Student: The target is a ParB/Sulfiredoxin domain-containing protein from Planctomycetia: MDDWTEGEIRAIAVAMIGERYRRYRLPDAAAEAAMVGSMARYGQIAPLAVCLRQEGPEVLDGFKRLAAAKTLPAVTVLQARLVVADEPTAKAIILGLNGIGARMKELEEAWIVHALVREDGLSQHQVAELLGRHKSWVCRRLALLERLSEECARICGWGCCRRRWPGS

The starting design is a 65-residue minibinder: NNKRSKEEYEEDERTLKILNEQIAAYKKMYDEAKAEGDEERMEIAGDKLFELLLDKVLTEMDMAQ

Where do they meet?

Tutor: The binder's second helix lies on a hydrophobic patch of the target that includes Leu107, Leu144, Leu148 and Ile155, bordered by Arg103, Arg140, Arg163 and Arg164. Its first helix reaches target Ile155 and Cys160. All structures and binding outcomes here are predictions, with no measurements behind them.

Student: Binder Glu43 forms a salt bridge with target Arg163, and binder Leu58 touches target Arg103, Glu106 and Leu144. With p.Glu43Asp and p.Leu58Ala, does the binder become less sticky?

Tutor: No, it is predicted to become stickier, and both substitutions carry forward. Asp43 keeps the bridge, Ala58 touches only Arg103, and binder Asp62 gains a bridge to that arginine. Shorter side chains may let the charges pair better, though neither substitution is tested alone.

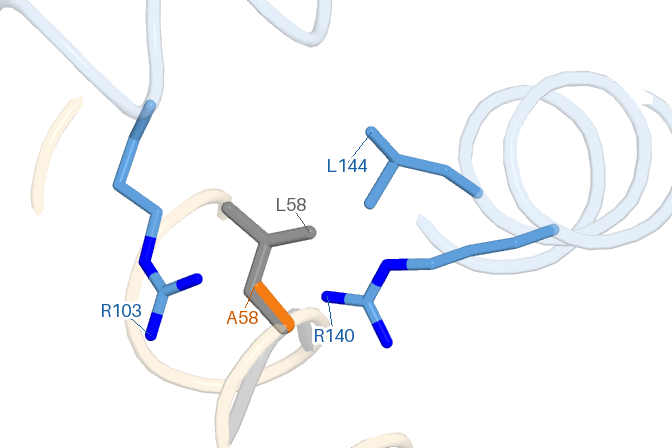
Binder p.Leu58Ala, with the old side chain gray, the new one orange, and target Arg103, Arg140 and Leu144 blue. Dashes in these pictures mark polar contacts in a single prediction; the text follows the consensus of the predictions, so the two can differ.

Student: Binder Leu54 sits among target Arg103, Met104, Leu107, Leu144 and Leu148. Does p.Leu54Ile outperform the best design so far?

Tutor: No, it is predicted to underperform badly. Ile54 loses Leu107 and Leu144, probably because branching nearer the backbone fits this pocket poorly.

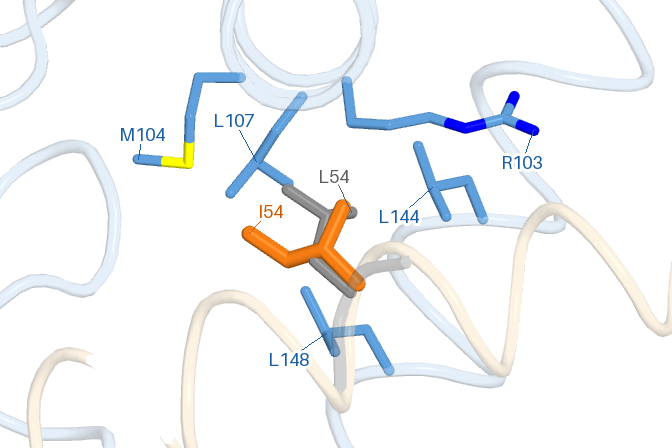
Binder p.Leu54Ile amid target Arg103, Met104, Leu107, Leu144 and Leu148.

Student: Binder Lys27 hydrogen-bonds to the backbone of target Ile155, while binder Asp47 bridges to target Arg163 and touches Arg164. Would you expect p.Lys27Asp with p.Asp47Trp to loosen the hold?

Tutor: Yes, the modelled hold loosens greatly. Asp27 still touches Ile155, and Trp47 meets target Leu95 and Arg164, but the hydrogen bond and bridge are gone. Either loss could matter.

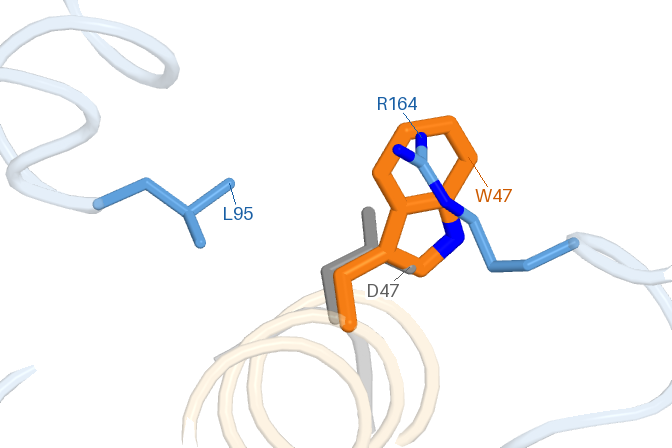
Binder p.Asp47Trp beside target Leu95 and Arg164.

Student: Binder Glu40 has no lasting contact, and Gly46 grazes target Cys160. Do p.Glu40Phe and p.Gly46Thr do anything to binding at all?

Tutor: Yes, they sharply weaken predicted binding. Phe40 finds no partner, Thr46 presses against Cys160, and binder Lys27 and Tyr30 lose their hydrogen bonds to the target backbone. Added bulk at 46 may push the surfaces apart.

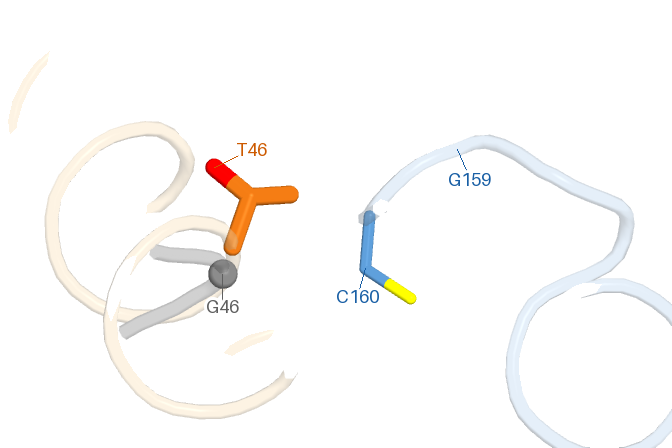
Binder p.Gly46Thr beside target Gly159 and Cys160.

Student: Binder Glu51 pairs with target Arg164, and binder Ala58 touches target Arg103. Is binding better after p.Glu51Arg and p.Ala58Ser, or not?

Tutor: It is computed to be worse. Ser58 keeps its contact, but Arg51 has no stable partner. Reversing the charge beside an arginine is the likelier cause.

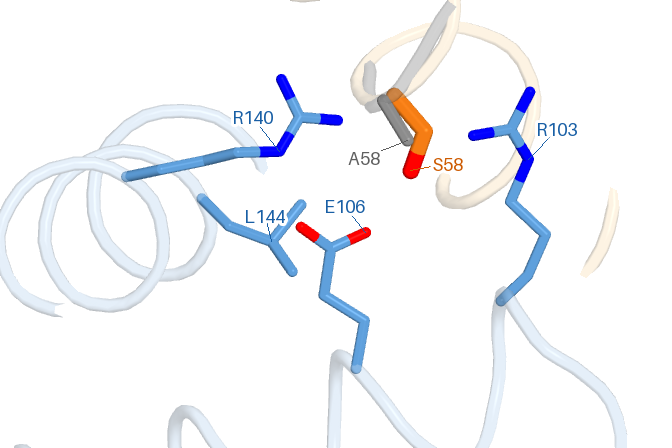
Binder p.Ala58Ser with target Arg103, Glu106, Arg140 and Leu144.

Student: Binder Phe50 nestles among target Leu107, Leu148, Cys152, Cys161, Arg164 and Trp165, and binder Asp55 bridges to target Arg103. Should I expect p.Phe50Ile with p.Asp55Ser to leave binding intact, or change it?

Tutor: Expect a change for the worse. Ile50 retains only Cys161 and Arg164, while Ser55 merely brushes target Ile100 and Arg103. An underfilled pocket and a lost charge pair may both contribute.

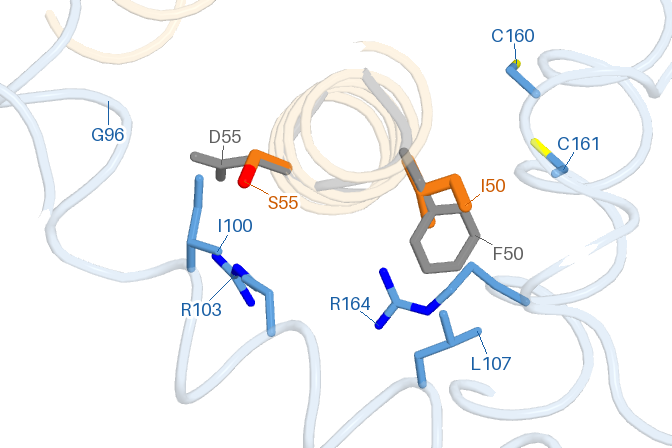
Binder p.Phe50Ile and p.Asp55Ser with target Ile100, Arg103, Leu107, Cys161 and Arg164.

Student: Binder Asp47 lies against target Arg163 and Arg164. Does p.Asp47Pro make the binder less sticky?

Tutor: Yes, less sticky in the prediction. Pro47 scarcely reaches Arg164 and cannot bridge to Arg163. It may also strain the helix.

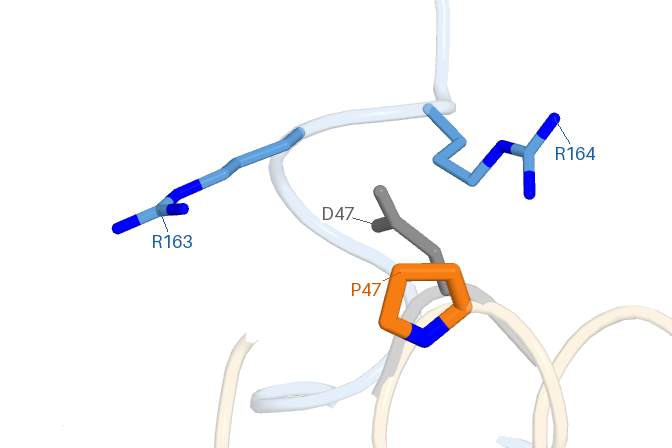
Binder p.Asp47Pro beside target Arg163 and Arg164.

Student: Binder Leu53 rests on target Glu151, Cys152 and Ile155. Is it correct that p.Leu53Pro outperforms the best design so far?

Tutor: No, its predicted binding is far poorer. Pro53 loses Cys152, and binder Lys27 and Tyr30 lose their hydrogen bonds. Proline lacks the backbone hydrogen a helix relies on, so distortion may spread beyond the site.

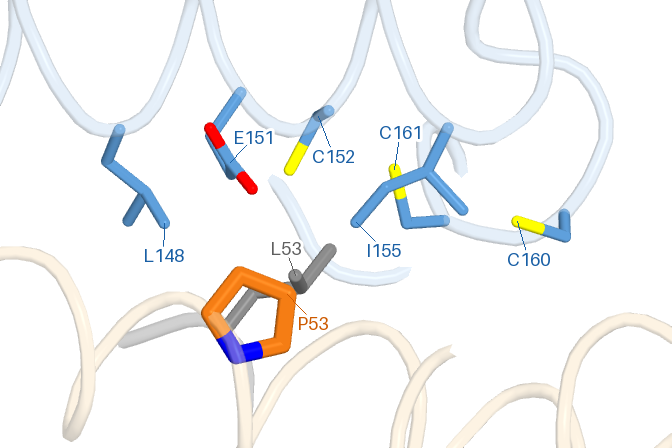
Binder p.Leu53Pro with target Glu151, Cys152 and Ile155.

Student: Binder Asp43 pairs with target Arg163. Would p.Asp43Gln loosen the hold?

Tutor: Yes, the computed hold loosens. Gln43 still touches Arg163 but forms no salt bridge, suggesting that the charge matters.

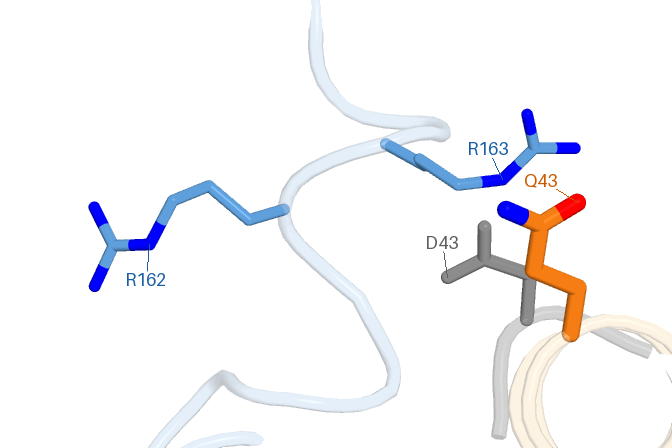
Binder p.Asp43Gln near target Arg162 and Arg163.

Student: And where binder Asp47 bridges to that same arginine, does p.Asp47Asn do anything?

Tutor: Yes, it weakens predicted binding. Asn47 touches target Arg164 but loses Arg163. Asparagine is about the size of aspartate, so this again points to charge.

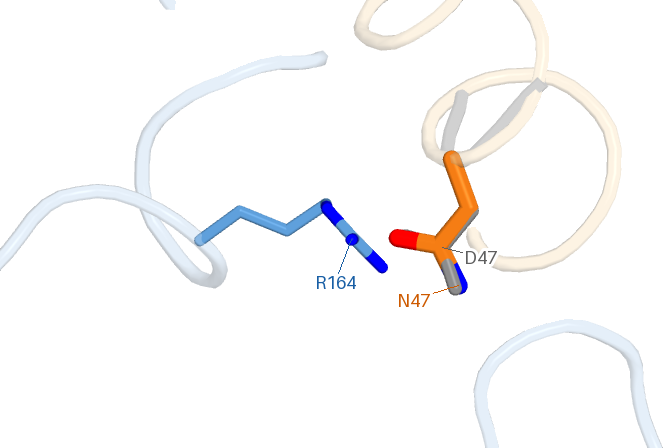
Binder p.Asp47Asn beside target Arg164.

Student: Binder Glu51 bridges to target Arg164. Is binding better after p.Glu51Gly?

Tutor: No, it is modelled as worse. Gly51 makes no lasting contact, and a new bridge from binder Asp47 to Arg164 apparently fails to compensate. Glycine may also destabilize the helix.

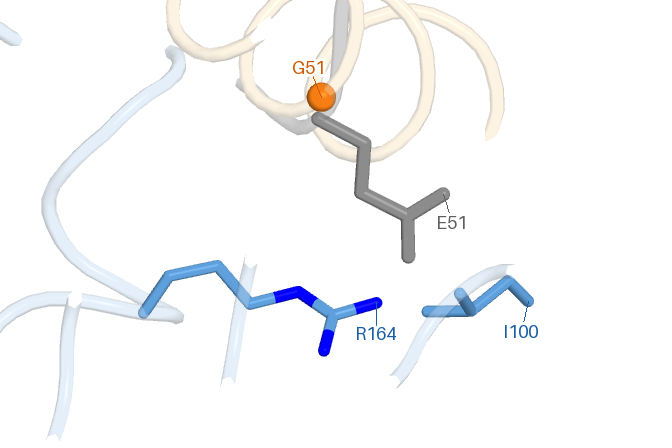
Binder p.Glu51Gly with target Ile100 and Arg164.

Student: Binder Leu49 touches target Ile155 and Cys160, while binder Phe50 fills the pocket by target Leu107. Should p.Leu49Gln with p.Phe50Ile leave binding intact?

Tutor: Expect it to become much worse. The binder cannot be placed reliably, so contacts cannot explain the result. Altering two neighbouring hydrophobic anchors is a plausible cause.

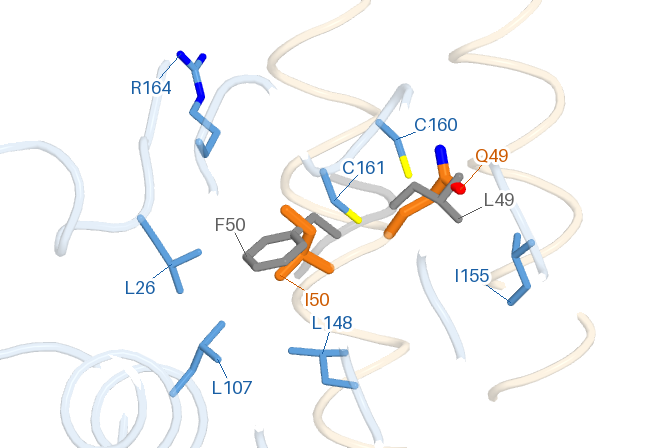
Binder p.Leu49Gln and p.Phe50Ile with target Leu107, Leu148, Ile155 and Cys160.

Student: Binder Asp43 pairs with target Arg163, and binder Gly46 skims target Cys160. Is the variant with p.Asp43Glu and p.Gly46Ala less sticky?

Tutor: Yes, it is predicted to be. Glu43 keeps the bridge and Ala46 meets Cys160, but binder Tyr30 loses its hydrogen bond there, and binder Leu49 leaves target Ile155. Crowding at 46 would fit, although the longer acid may contribute.

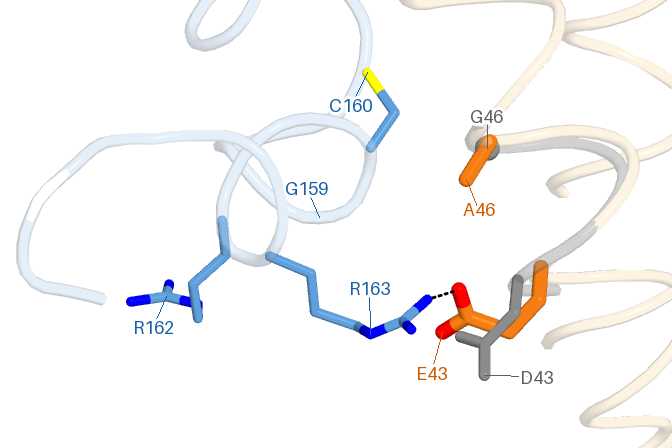
Binder p.Asp43Glu and p.Gly46Ala with target Gly159, Cys160, Arg162 and Arg163.

Student: Binder Thr15, in the first helix, has no stable target contact. Does p.Thr15Ile outperform the best design so far?

Tutor: It does in the prediction, and it carries forward. Ile15 has no stable contact either, so the contacts do not explain the gain. Isoleucine may simply suit the helix better.

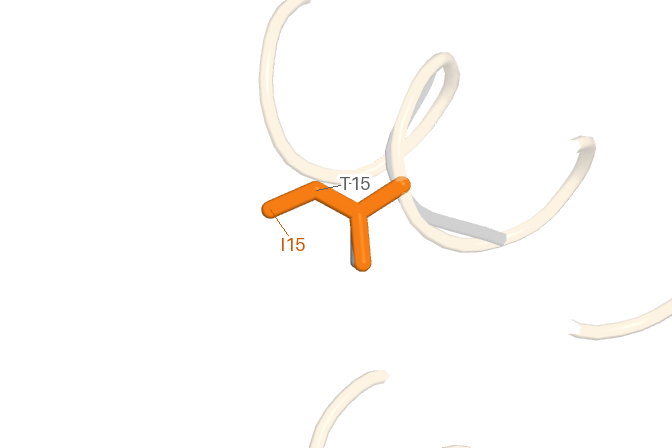
Binder p.Thr15Ile, with no target residue close enough to draw.

Student: Binder Ile18 has no regular partner, and Gly46 just reaches target Cys160. Would you expect p.Ile18Leu with p.Gly46Ala to loosen the hold?

Tutor: Yes, the modelled hold loosens. Leu18 stays unengaged, Ala46 leans on Cys160, and binder Leu49 again loses target Ile155. Suspicion of bulk at 46 grows, though this variant does not isolate it.

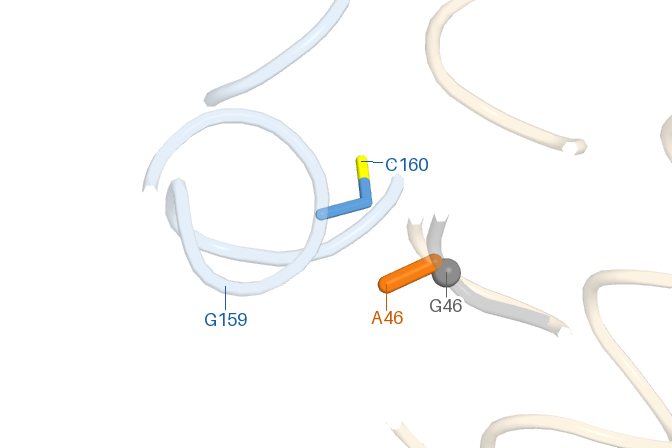
Binder p.Gly46Ala beside target Gly159 and Cys160.

Student: Binder Ile44 lacks a lasting contact, while Asp47 bridges to target Arg163 and has a backbone hydrogen bond with target Arg164. Do p.Ile44Arg and p.Asp47Gln affect binding?

Tutor: Yes, they weaken computed binding. Arg44 finds no partner, and Gln47 hydrogen-bonds to Arg164 but lacks the Arg163 bridge. That loss, shared by every replacement at 47, probably contributes.

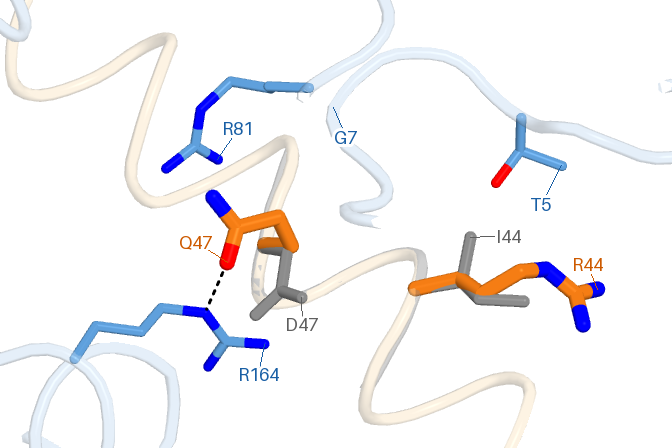
Binder p.Ile44Arg and p.Asp47Gln with target Thr5, Gly7, Arg81 and Arg164.

Student: Binder Tyr26 has no stable contact, and Lys27 hydrogen-bonds to target Ile155. Is binding better after p.Tyr26Trp and p.Lys27Ala, or not?

Tutor: It is predicted to be worse. Trp26 adds no contact, and Ala27 only grazes Ile155. As with aspartate at 27, the missing hydrogen bond is a likely cost.

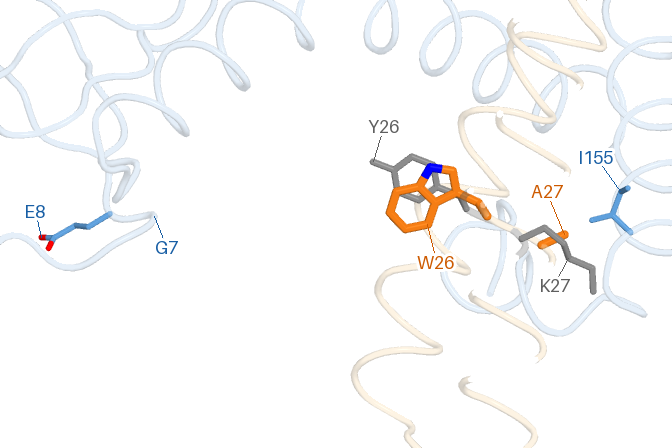
Binder p.Tyr26Trp and p.Lys27Ala with target Gly7, Glu8 and Ile155.

Student: Binder Glu11 and Arg41 have no consistent target contacts. Should I expect p.Glu11Gln with p.Arg41Lys to leave binding intact, or change it?

Tutor: Expect a change for the better, and both are kept. Gln11 brushes target Ala92, and Lys41 rests on target Tyr42. Binder Arg14 gains a bridge to target Glu6, and binder Ile15 now meets target Gly96 and Leu97. The broader interface may explain the gain, but neither substitution can take sole credit.

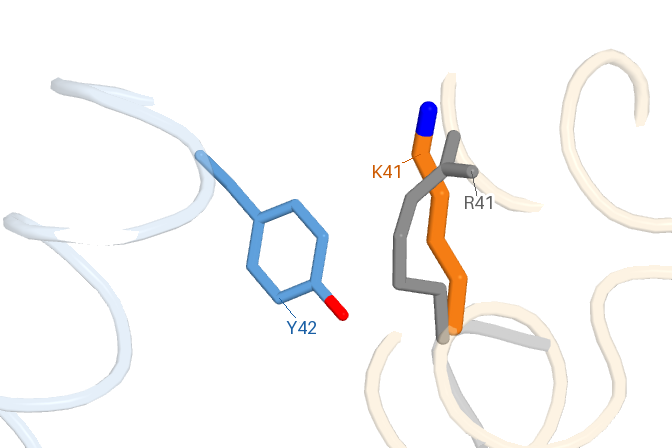
Binder p.Arg41Lys beside target Tyr42.

Student: Which design is best overall?

Tutor: The one carrying p.Glu11Gln, p.Thr15Ile, p.Arg41Lys, p.Glu43Asp and p.Leu58Ala. It is predicted to bind far better than the start, with a confidently modelled interface: NNKRSKEEYEQDERILKILNEQIAAYKKMYDEAKAEGDEEKMDIAGDKLFELLLDKVATEMDMAQ

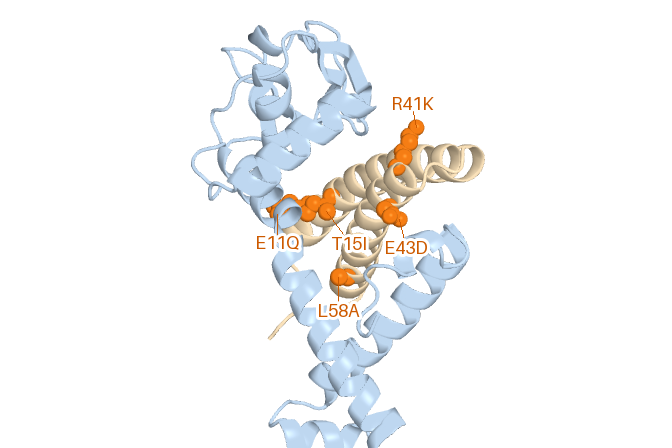
The final complex, with the target pale blue, the binder pale orange and side chains that differ from the start as orange spheres.

Student: So what does this target want from a binder?

Tutor: The predictions favor a hydrophobic face built from binder Leu49, Phe50, Leu53 and Leu54, where shape matters enough that even isoleucine at 54 is costly. Around it, they favor acids facing the target's arginines: binder Asp43 and Asp47 for Arg163, Glu51 for Arg164 and, on less direct evidence, Asp55 and Asp62 for Arg103.

They also favor isoleucine over threonine at binder position 15, and paired substitutions suggest keeping Gly46 tiny and Lys27 able to reach the target backbone. They argue against proline in the second helix, neutralizing or reversing those acids, and shrinking the aromatic anchor at 50.